Client: The target is an ACB domain-containing protein from a flowering plant (Mesangiospermae), possibly just one domain of it. The binder is a nanobody, numbered sequentially along its chain.

Target: MASIDLPPPSNSKKSTDANENETPSLPWEEFEEFAEKAKTLPDTISNEDKLLLYGLYKQATVGPVTTGRPGIFNLKDRYKWDAWKAVEGKSKEEAMADYITKVKQLLEEASASTS

Starting binder: EVQLVESGGGLVQAGGSLRLFCAASGFSVSKYIMAWLRQAPGKRREWVADIPTRGKTNYADSVKDRFTISRDNAKNTVSLQMNSLKPEDTAIYFCARIEIDSTDDLSGDDDDNDYWGQGTQVTVSS

In silico complex, binder last:
Amino acid sequence: MASIDLPPPSNSKKSTDANENETPSLPWEEFEEFAEKAKTLPDTISNEDKLLLYGLYKQATVGPVTTGRPGIFNLKDRYKWDAWKAVEGKSKEEAMADYITKVKQLLEEASASTS
Amino acid sequence: EVQLVESGGGLVQAGGSLRLFCAASGFSVSKYIMAWLRQAPGKRREWVADIPTRGKTNYADSVKDRFTISRDNAKNTVSLQMNSLKPEDTAIYFCARIEIDSTDDLSGDDDDNDYWGQGTQVTVSS
């Protein structure tokens, strides 16, 4: 039999110590890091940007919206729901990446406008 | 300190027009979703119109095509033009600054976190 070369081990050291085929290799740690940093964003960011972050956060953590649009007495929930609905086409991984990118952008813009 | 002061209310005949004003201090109206709500005697407070920081204004079905919300950033005011008024429009009208927390989940609308003015009375006689 020709030499049985197993494929070389993957260079993903994070997953080789755990259940390699069960654990998703999502960037949850980076996502959670930037979700925490987002709490430091200044009051000067717009409600529009706050809603985008909300929608991406929900898409990343829950997936597509499954509830109906909130009623007229739930103004804030309607804005939040619409923001979540607007990103429902993104995968969870894409939503995480976009969230991180947007938080970085807003932090950079906030730093630039204070200097 | 955040303060909202409504004005422009009064008595008007059905079919008439009235313009409400909301003078804001302690913040810039350009950075927040601003809204008008109203409360008739014995009824719960209802949303009337809102104006986001960017994009399309929104209206309750009962006032659509009759009311127009607008913002004047230079004067730091929000206004509500009310045309074709009906007796059913009789209420105290409140200006509100809407608070959005990007980390808060959907939990039902909680307007206790918003800032409200004292209100201005609109009375529409038949």

What is the site like?

Consultant: It is mostly helical and rich in lysine. The target's stretch from I72 to W84 is central, flanked by a second running from N47 to K58. All structures and outcomes here are computed, not measured. Each mutant is compared with the template, meaning the best design so far.

Client: Binder S102 in CDR3 rests against target K50, and G108 makes a backbone hydrogen bond to target D77. Would S102V/G108N likely compromise the hold?

Consultant: Unlikely; the predicted hold stays about the same, and the template stands. Valine keeps target K50 and adds L53, while asparagine only grazes target D77 and K80. A small gain may offset a small loss.

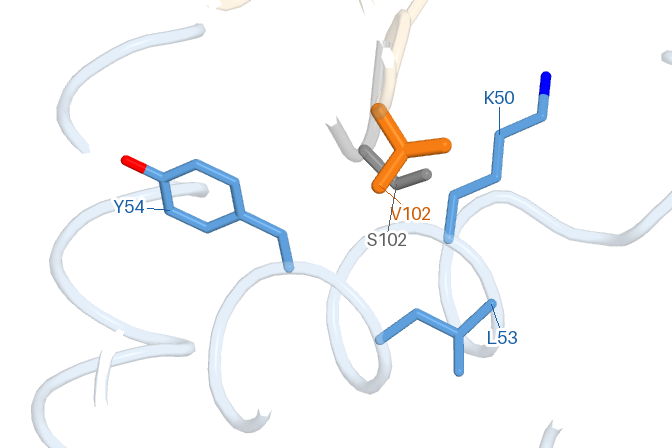
S102V beside target K50, L53 and Y54, with the old side chain gray, the new one orange and target residues blue. The close-ups each come from a single predicted structure, whose polar contacts are dashed; the text counts only contacts that most of the models share.

Client: Binder P52 in CDR2 hardly reaches target Y79, while L106 in CDR3 lies against target Y54, D77, K80 and W84. Should P52N/L106Y be considered a downgrade?

Consultant: No, it is predicted to be a lateral move, so it is not kept. Asparagine settles against target Y79, but tyrosine retains only Y54 of leucine's partners. Elsewhere, a salt bridge to target K50 appears as one to K58 disappears, so the changes may cancel.

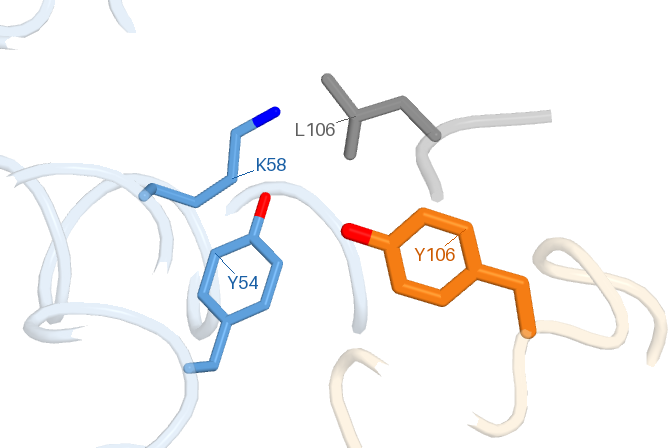
L106Y near target Y54 and K58, with the old binder laid onto the new pose.

Client: Binder D104 makes a backbone hydrogen bond to target K80, which L106 also touches. Is D104K/L106M a stronger binder than the template?

Consultant: Yes, it is predicted to be stronger, and it becomes the template. Lysine keeps the backbone bond. Methionine contacts target D77, K80, W81 and W84, and its flexible, sulfur-containing chain plausibly suits those tryptophans. Either substitution could account for the gain.

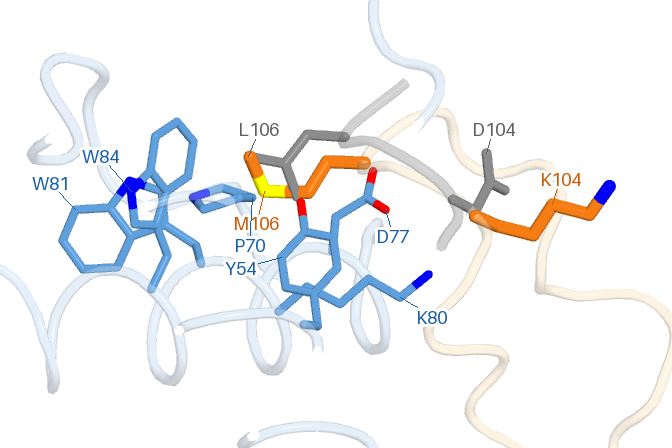
D104K/L106M among target Y54, D77, K80, W81 and W84.

Client: Binder I98 in CDR3 touches target L75 and K76, with a backbone bond to N47, and K104 has its bond to target K80. Which direction does affinity move with I98Y/K104D?

Consultant: Downward, in the prediction. Tyrosine adds target Y79 and aspartate keeps the backbone bond, but binder D50 loses target L75 and its salt bridge to R78. The larger ring may crowd its neighbors, or the restored negative charge may be unfavorable.

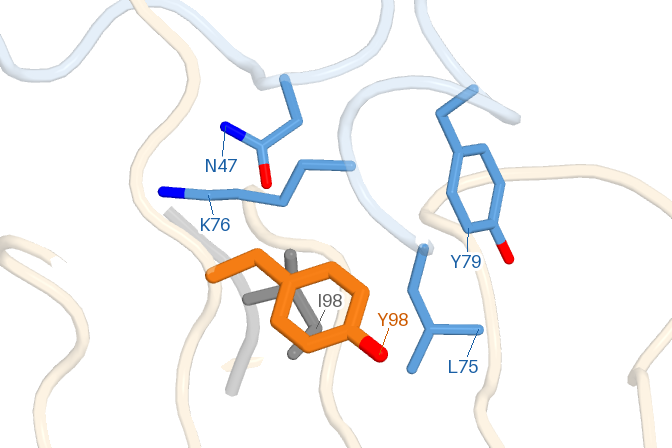
I98Y with target N47, L75, K76 and Y79.

Client: Binder N58 in CDR2 leans on target R78. D110 in CDR3 has a backbone bond to target K76 and salt bridges with K76 and K80. Would N58M/D110W loosen the hold?

Consultant: Yes, a looser hold is expected. Methionine only brushes target R69 and R78, and tryptophan lies on target L75. Giving up an acid beside these lysines probably costs more than the hydrophobic contact returns.

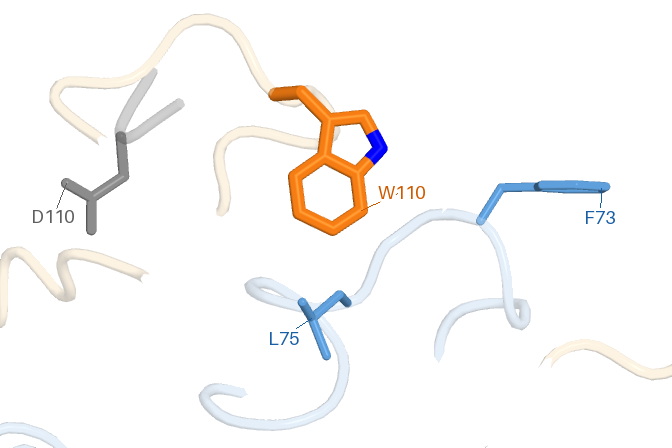
D110W near target F73 and L75, with the old binder laid onto the new pose.

Client: Binder D101 bonds through the backbone to target K80, and S102 touches target K50. Would D101K/S102R count as a downgrade?

Consultant: Yes, a predicted downgrade. Arginine reaches target L41 and P42 and pairs with D43, but lysine finds no steady partner, and binder D105 loses its salt bridge to target K58. Extra positive charge here may sit poorly among the target's lysines.

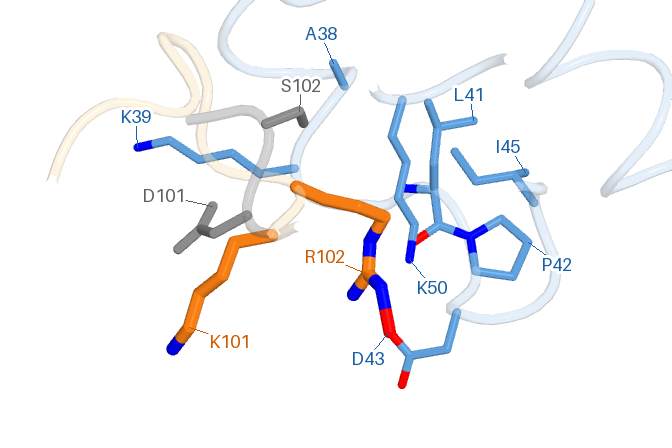
D101K/S102R near target L41, P42, D43 and K50, with the old binder laid onto the new pose.

Client: N58Q/S102K changes the binder residues resting on target R78 and K50, respectively. Does it bind more strongly?

Consultant: No, it is modelled as weaker. Glutamine hydrogen-bonds to target R69 and R78, and lysine pairs with target D43, yet binder D50 loses its salt bridge to R78. Both mutants with a positive residue at binder position 102 fall behind, suggesting that reaching D43 is a poor trade, though neither isolates it.

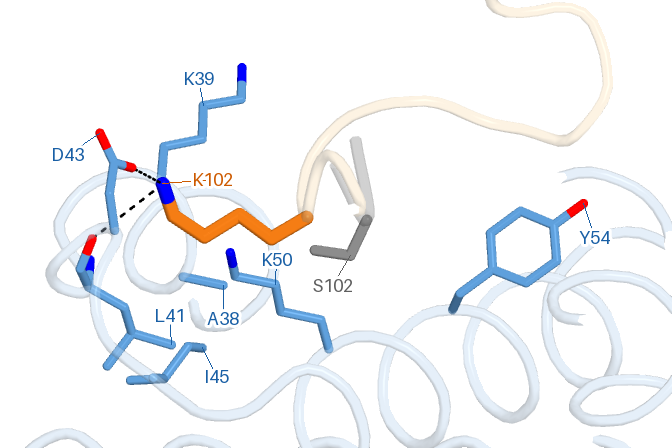
S102K with target K39, L41, D43 and K50.

Client: Binder D50 in CDR2 touches target L75, hydrogen-bonds to Y79 and pairs with R78. I100 in CDR3 nestles among target N47, K50, L51 and K76. Where does affinity go with D50N/I100Q?

Consultant: Sharply downward, by the prediction. No reliable binding arrangement emerges, so new contacts cannot be described. Removing a charge and making a well-packed side chain polar could each undermine the center of the interface.

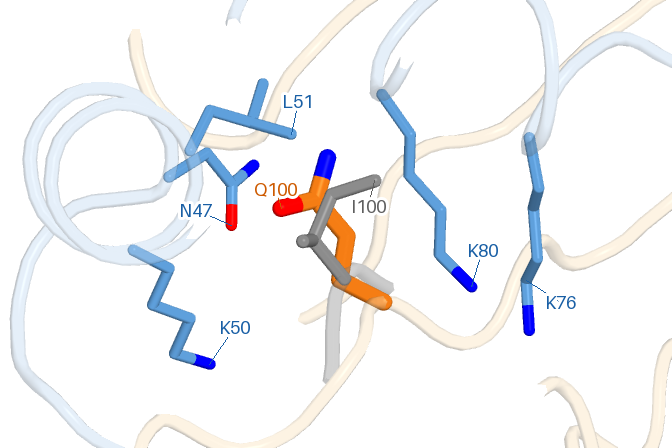
I100Q with target N47, K50, L51, K76 and K80.

Client: Binder Y32 in CDR1 skims target T44 and N47, and P52 now sits against target Y79. Is Y32Q/P52F likely to compromise the hold?

Consultant: Yes, the computed hold weakens. Glutamine hydrogen-bonds to target N47, and phenylalanine covers target E48 and Y79. However, the binder shifts, and its W47 and D50 lose their contacts with target R78. The bulky ring may be pushing it out of place.

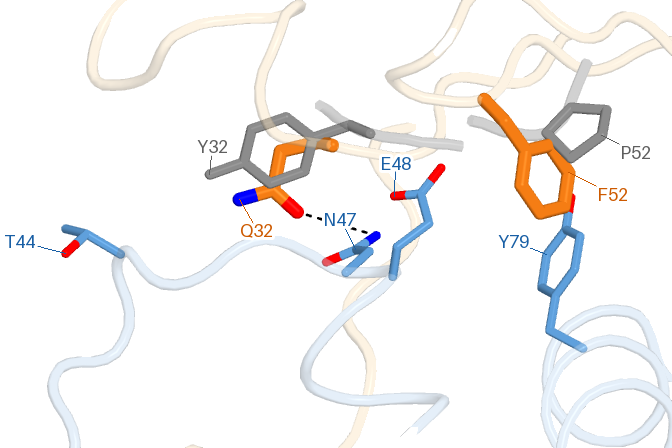
Y32Q/P52F with target T44, N47, E48 and Y79.

Client: Binder D114 in CDR3 forms a salt bridge with target K76. Is P52S/D114F, which also replaces that proline on target Y79, a step down?

Consultant: No, it is predicted to be a sideways step, and the template stays. Serine still touches target Y79, and phenylalanine lies along target K76. Contact with the lysine's hydrocarbon stem may make up for the lost charge pair.

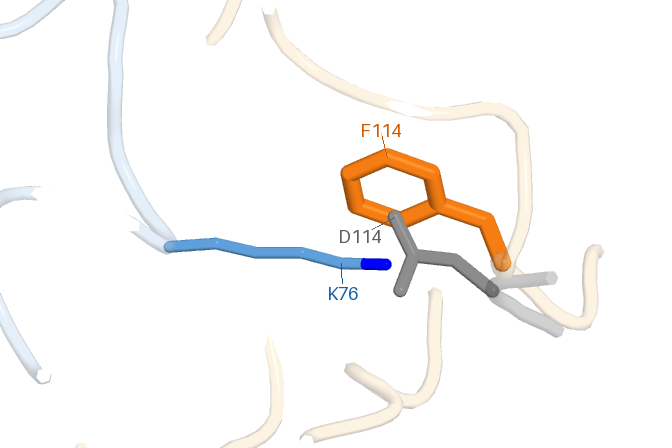
D114F beside target K76.

Client: Binder T53 in CDR2 makes only glancing contact with target N47 and E48, and S102 rests on target K50. Is T53V/S102P the stronger binder?

Consultant: Yes, stronger as modelled, and it is the new template. Valine sits against target E48, while proline touches target K50 and Y54. Proline may also steady CDR3 without adding charge, although its share cannot be separated from valine's.

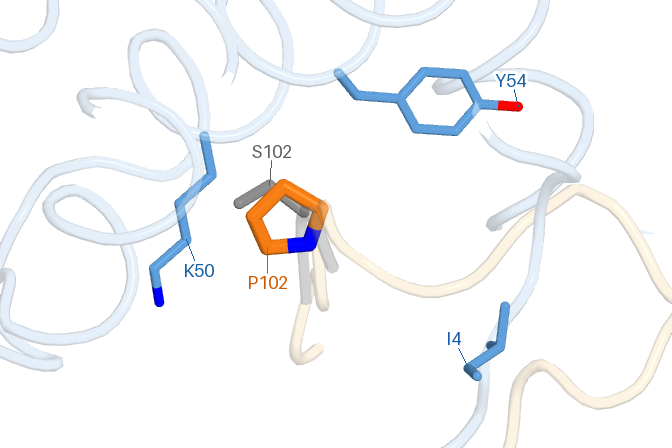
S102P with target I4, K50 and Y54.

Client: With binder P52 on target Y79 and K104 bonded to target K80, which way does P52D/K104E move affinity?

Consultant: Predicted affinity falls. Both contacts survive, but binder D50 loses its salt bridge with target R78. A new acid near D50 may disturb it. An acid at binder position 104 also accompanies a decline again, hinting that lysine is preferable, though the backbone bond does not explain why.

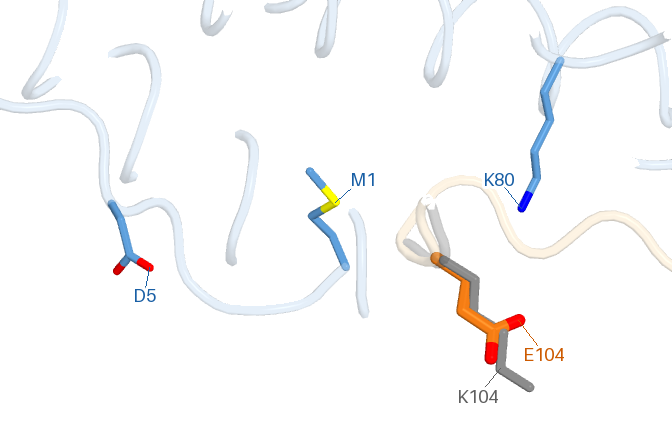
K104E with target M1, D5 and K80.

Client: Binder D101 has its backbone bond to target K80, and D110 lies against target K76. Would D101I/D110Q put the hold at risk?

Consultant: Yes, the predicted hold is far weaker, with no trustworthy pose to inspect. Both substitutions strip negative charge from a loop facing lysines, which is a plausible cause.

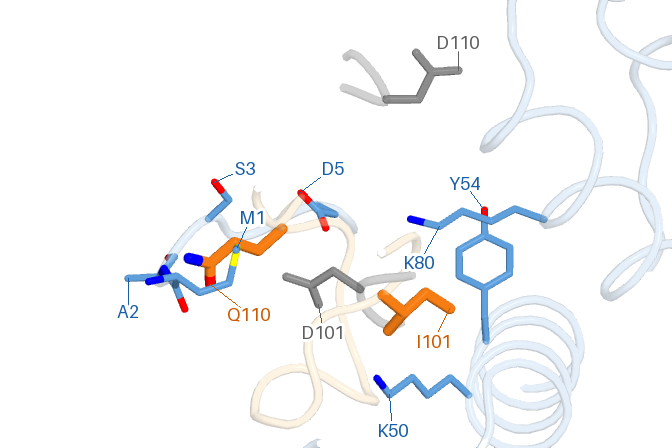
D101I/D110Q near target K50, Y54 and K80, with the mutant laid onto the earlier design's pose.

Client: Binder K31 in CDR1 scarcely meets target S46 and N47, and T103 in CDR3 just grazes target D5. Should we consider K31L/T103F a downgrade?

Consultant: No, a predicted upgrade, and it becomes the template. Leucine rests on target S46 and makes a backbone-to-backbone hydrogen bond with N47, to which binder I33 also gains a bond. Phenylalanine lies on target A38 and K39. Hydrophobic side chains seem to turn loose edges into useful contact.

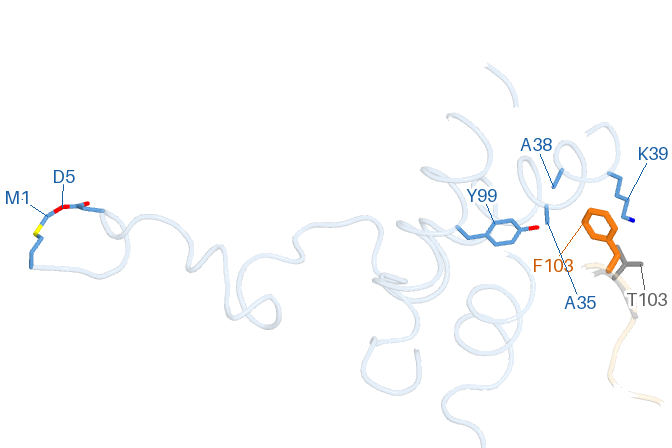
T103F with target A35, A38, K39 and Y99.

Client: Binder I100 still sits among target N47, K50, L51 and K76, and D114 pairs with that K76. Is I100S/D114E stronger than the template?

Consultant: No, it is predicted to be much weaker, and its placement is too uncertain to read. Glutamate preserves the charge, and an earlier mutant tolerates phenylalanine there, so I100S is the likelier culprit. A small polar serine would not fill isoleucine's space.

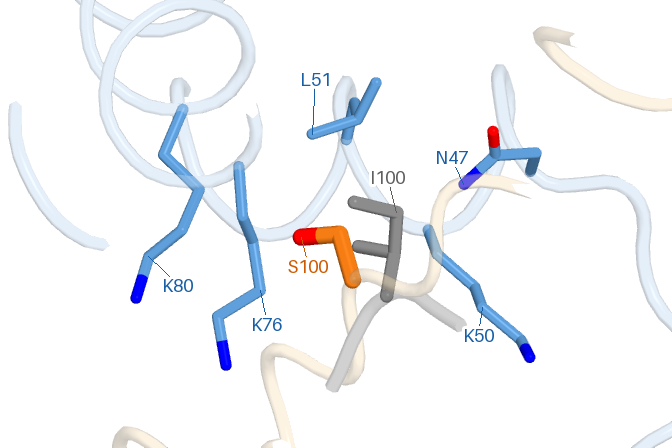
I100S with target N47, K50, L51, K76 and K80.

Client: Binder D50 engages target L75, R78 and Y79. D110 has a backbone bond to target K76 and lies near the like-charged target D77. Which direction does affinity take with D50W/D110E?

Consultant: Steeply downward, as computed. Tryptophan contacts target I72, L75 and Y79 and hydrogen-bonds to Y79, but cannot replace the R78 salt bridge. Glutamate merely brushes target N74, and binder L31 and I33 lose their bonds to target N47. The larger side chains may unseat the binder.

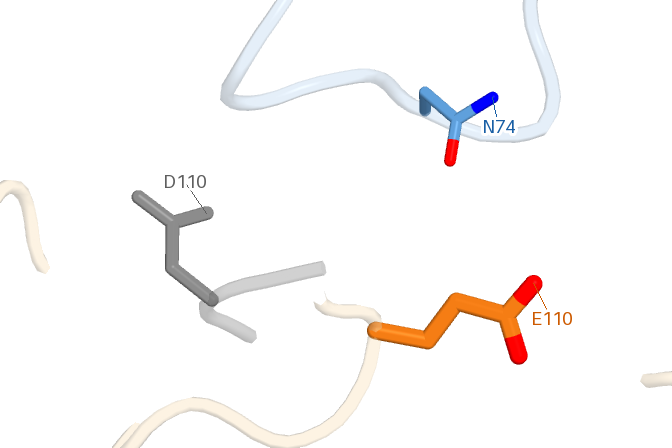
D110E near target N74, with the old binder laid onto the new pose.

Client: Binder L31 contacts target S46 and N47, and F103 covers target A38 and K39. Would L31H/F103A likely compromise the hold?

Consultant: Yes, the predicted loss is large. Neither new residue keeps a steady contact, and binder V53 comes away from target E48. That supports the value of these edge positions as a pair, without showing which matters more.

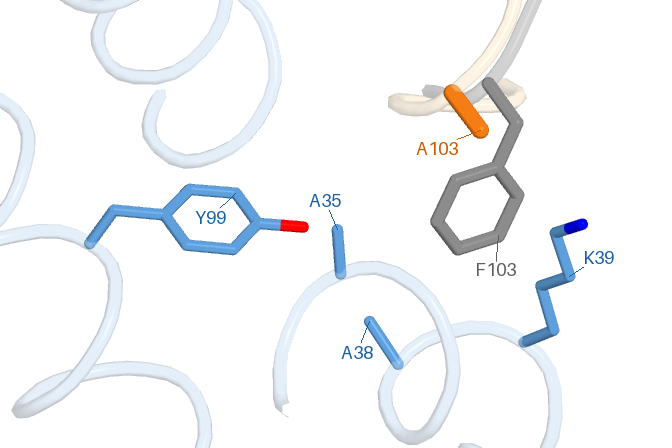
F103A with target A35, A38, K39 and Y99.

Client: Which design is best overall?

Consultant: The one carrying K31L/T53V/S102P/T103F/D104K/L106M. It is predicted to bind far better than the start, with moderate confidence in its interface.

Final binder: EVQLVESGGGLVQAGGSLRLFCAASGFSVSLYIMAWLRQAPGKRREWVADIPVRGKTNYADSVKDRFTISRDNAKNTVSLQMNSLKPEDTAIYFCARIEIDPFKDMSGDDDDNDYWGQGTQVTVSS

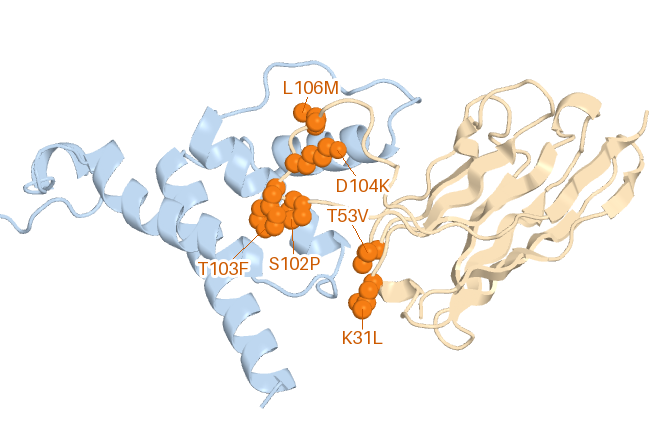
The final complex, with the target pale blue, the binder pale orange and side chains that differ from the start as orange spheres.

Client: What does this target want from a binder?

Consultant: The predictions favor a center with binder D50 against target R78 and Y79, and hydrophobic I98 and I100 against target L75, K76 and L51. They also favor keeping the aspartates at binder positions 101, 105 and 110, facing target K80, K58 and K76.

Around that center, they favor nonpolar side chains: binder L31 by target S46, V53 by target E48, P102 on target K50, F103 on target A38 and K39, and M106 against target W81 and W84. Lysine appears preferable to an acid at binder position 104. Because the substitutions come in pairs, each individual preference is an inference.

On the binder, the predictions argue against polar residues at 100, positive charge at 101 and 102, and large rings at 50, 52, 98 and 110. New contacts are not expected to help much when they cost the existing ones around target K76 and R78.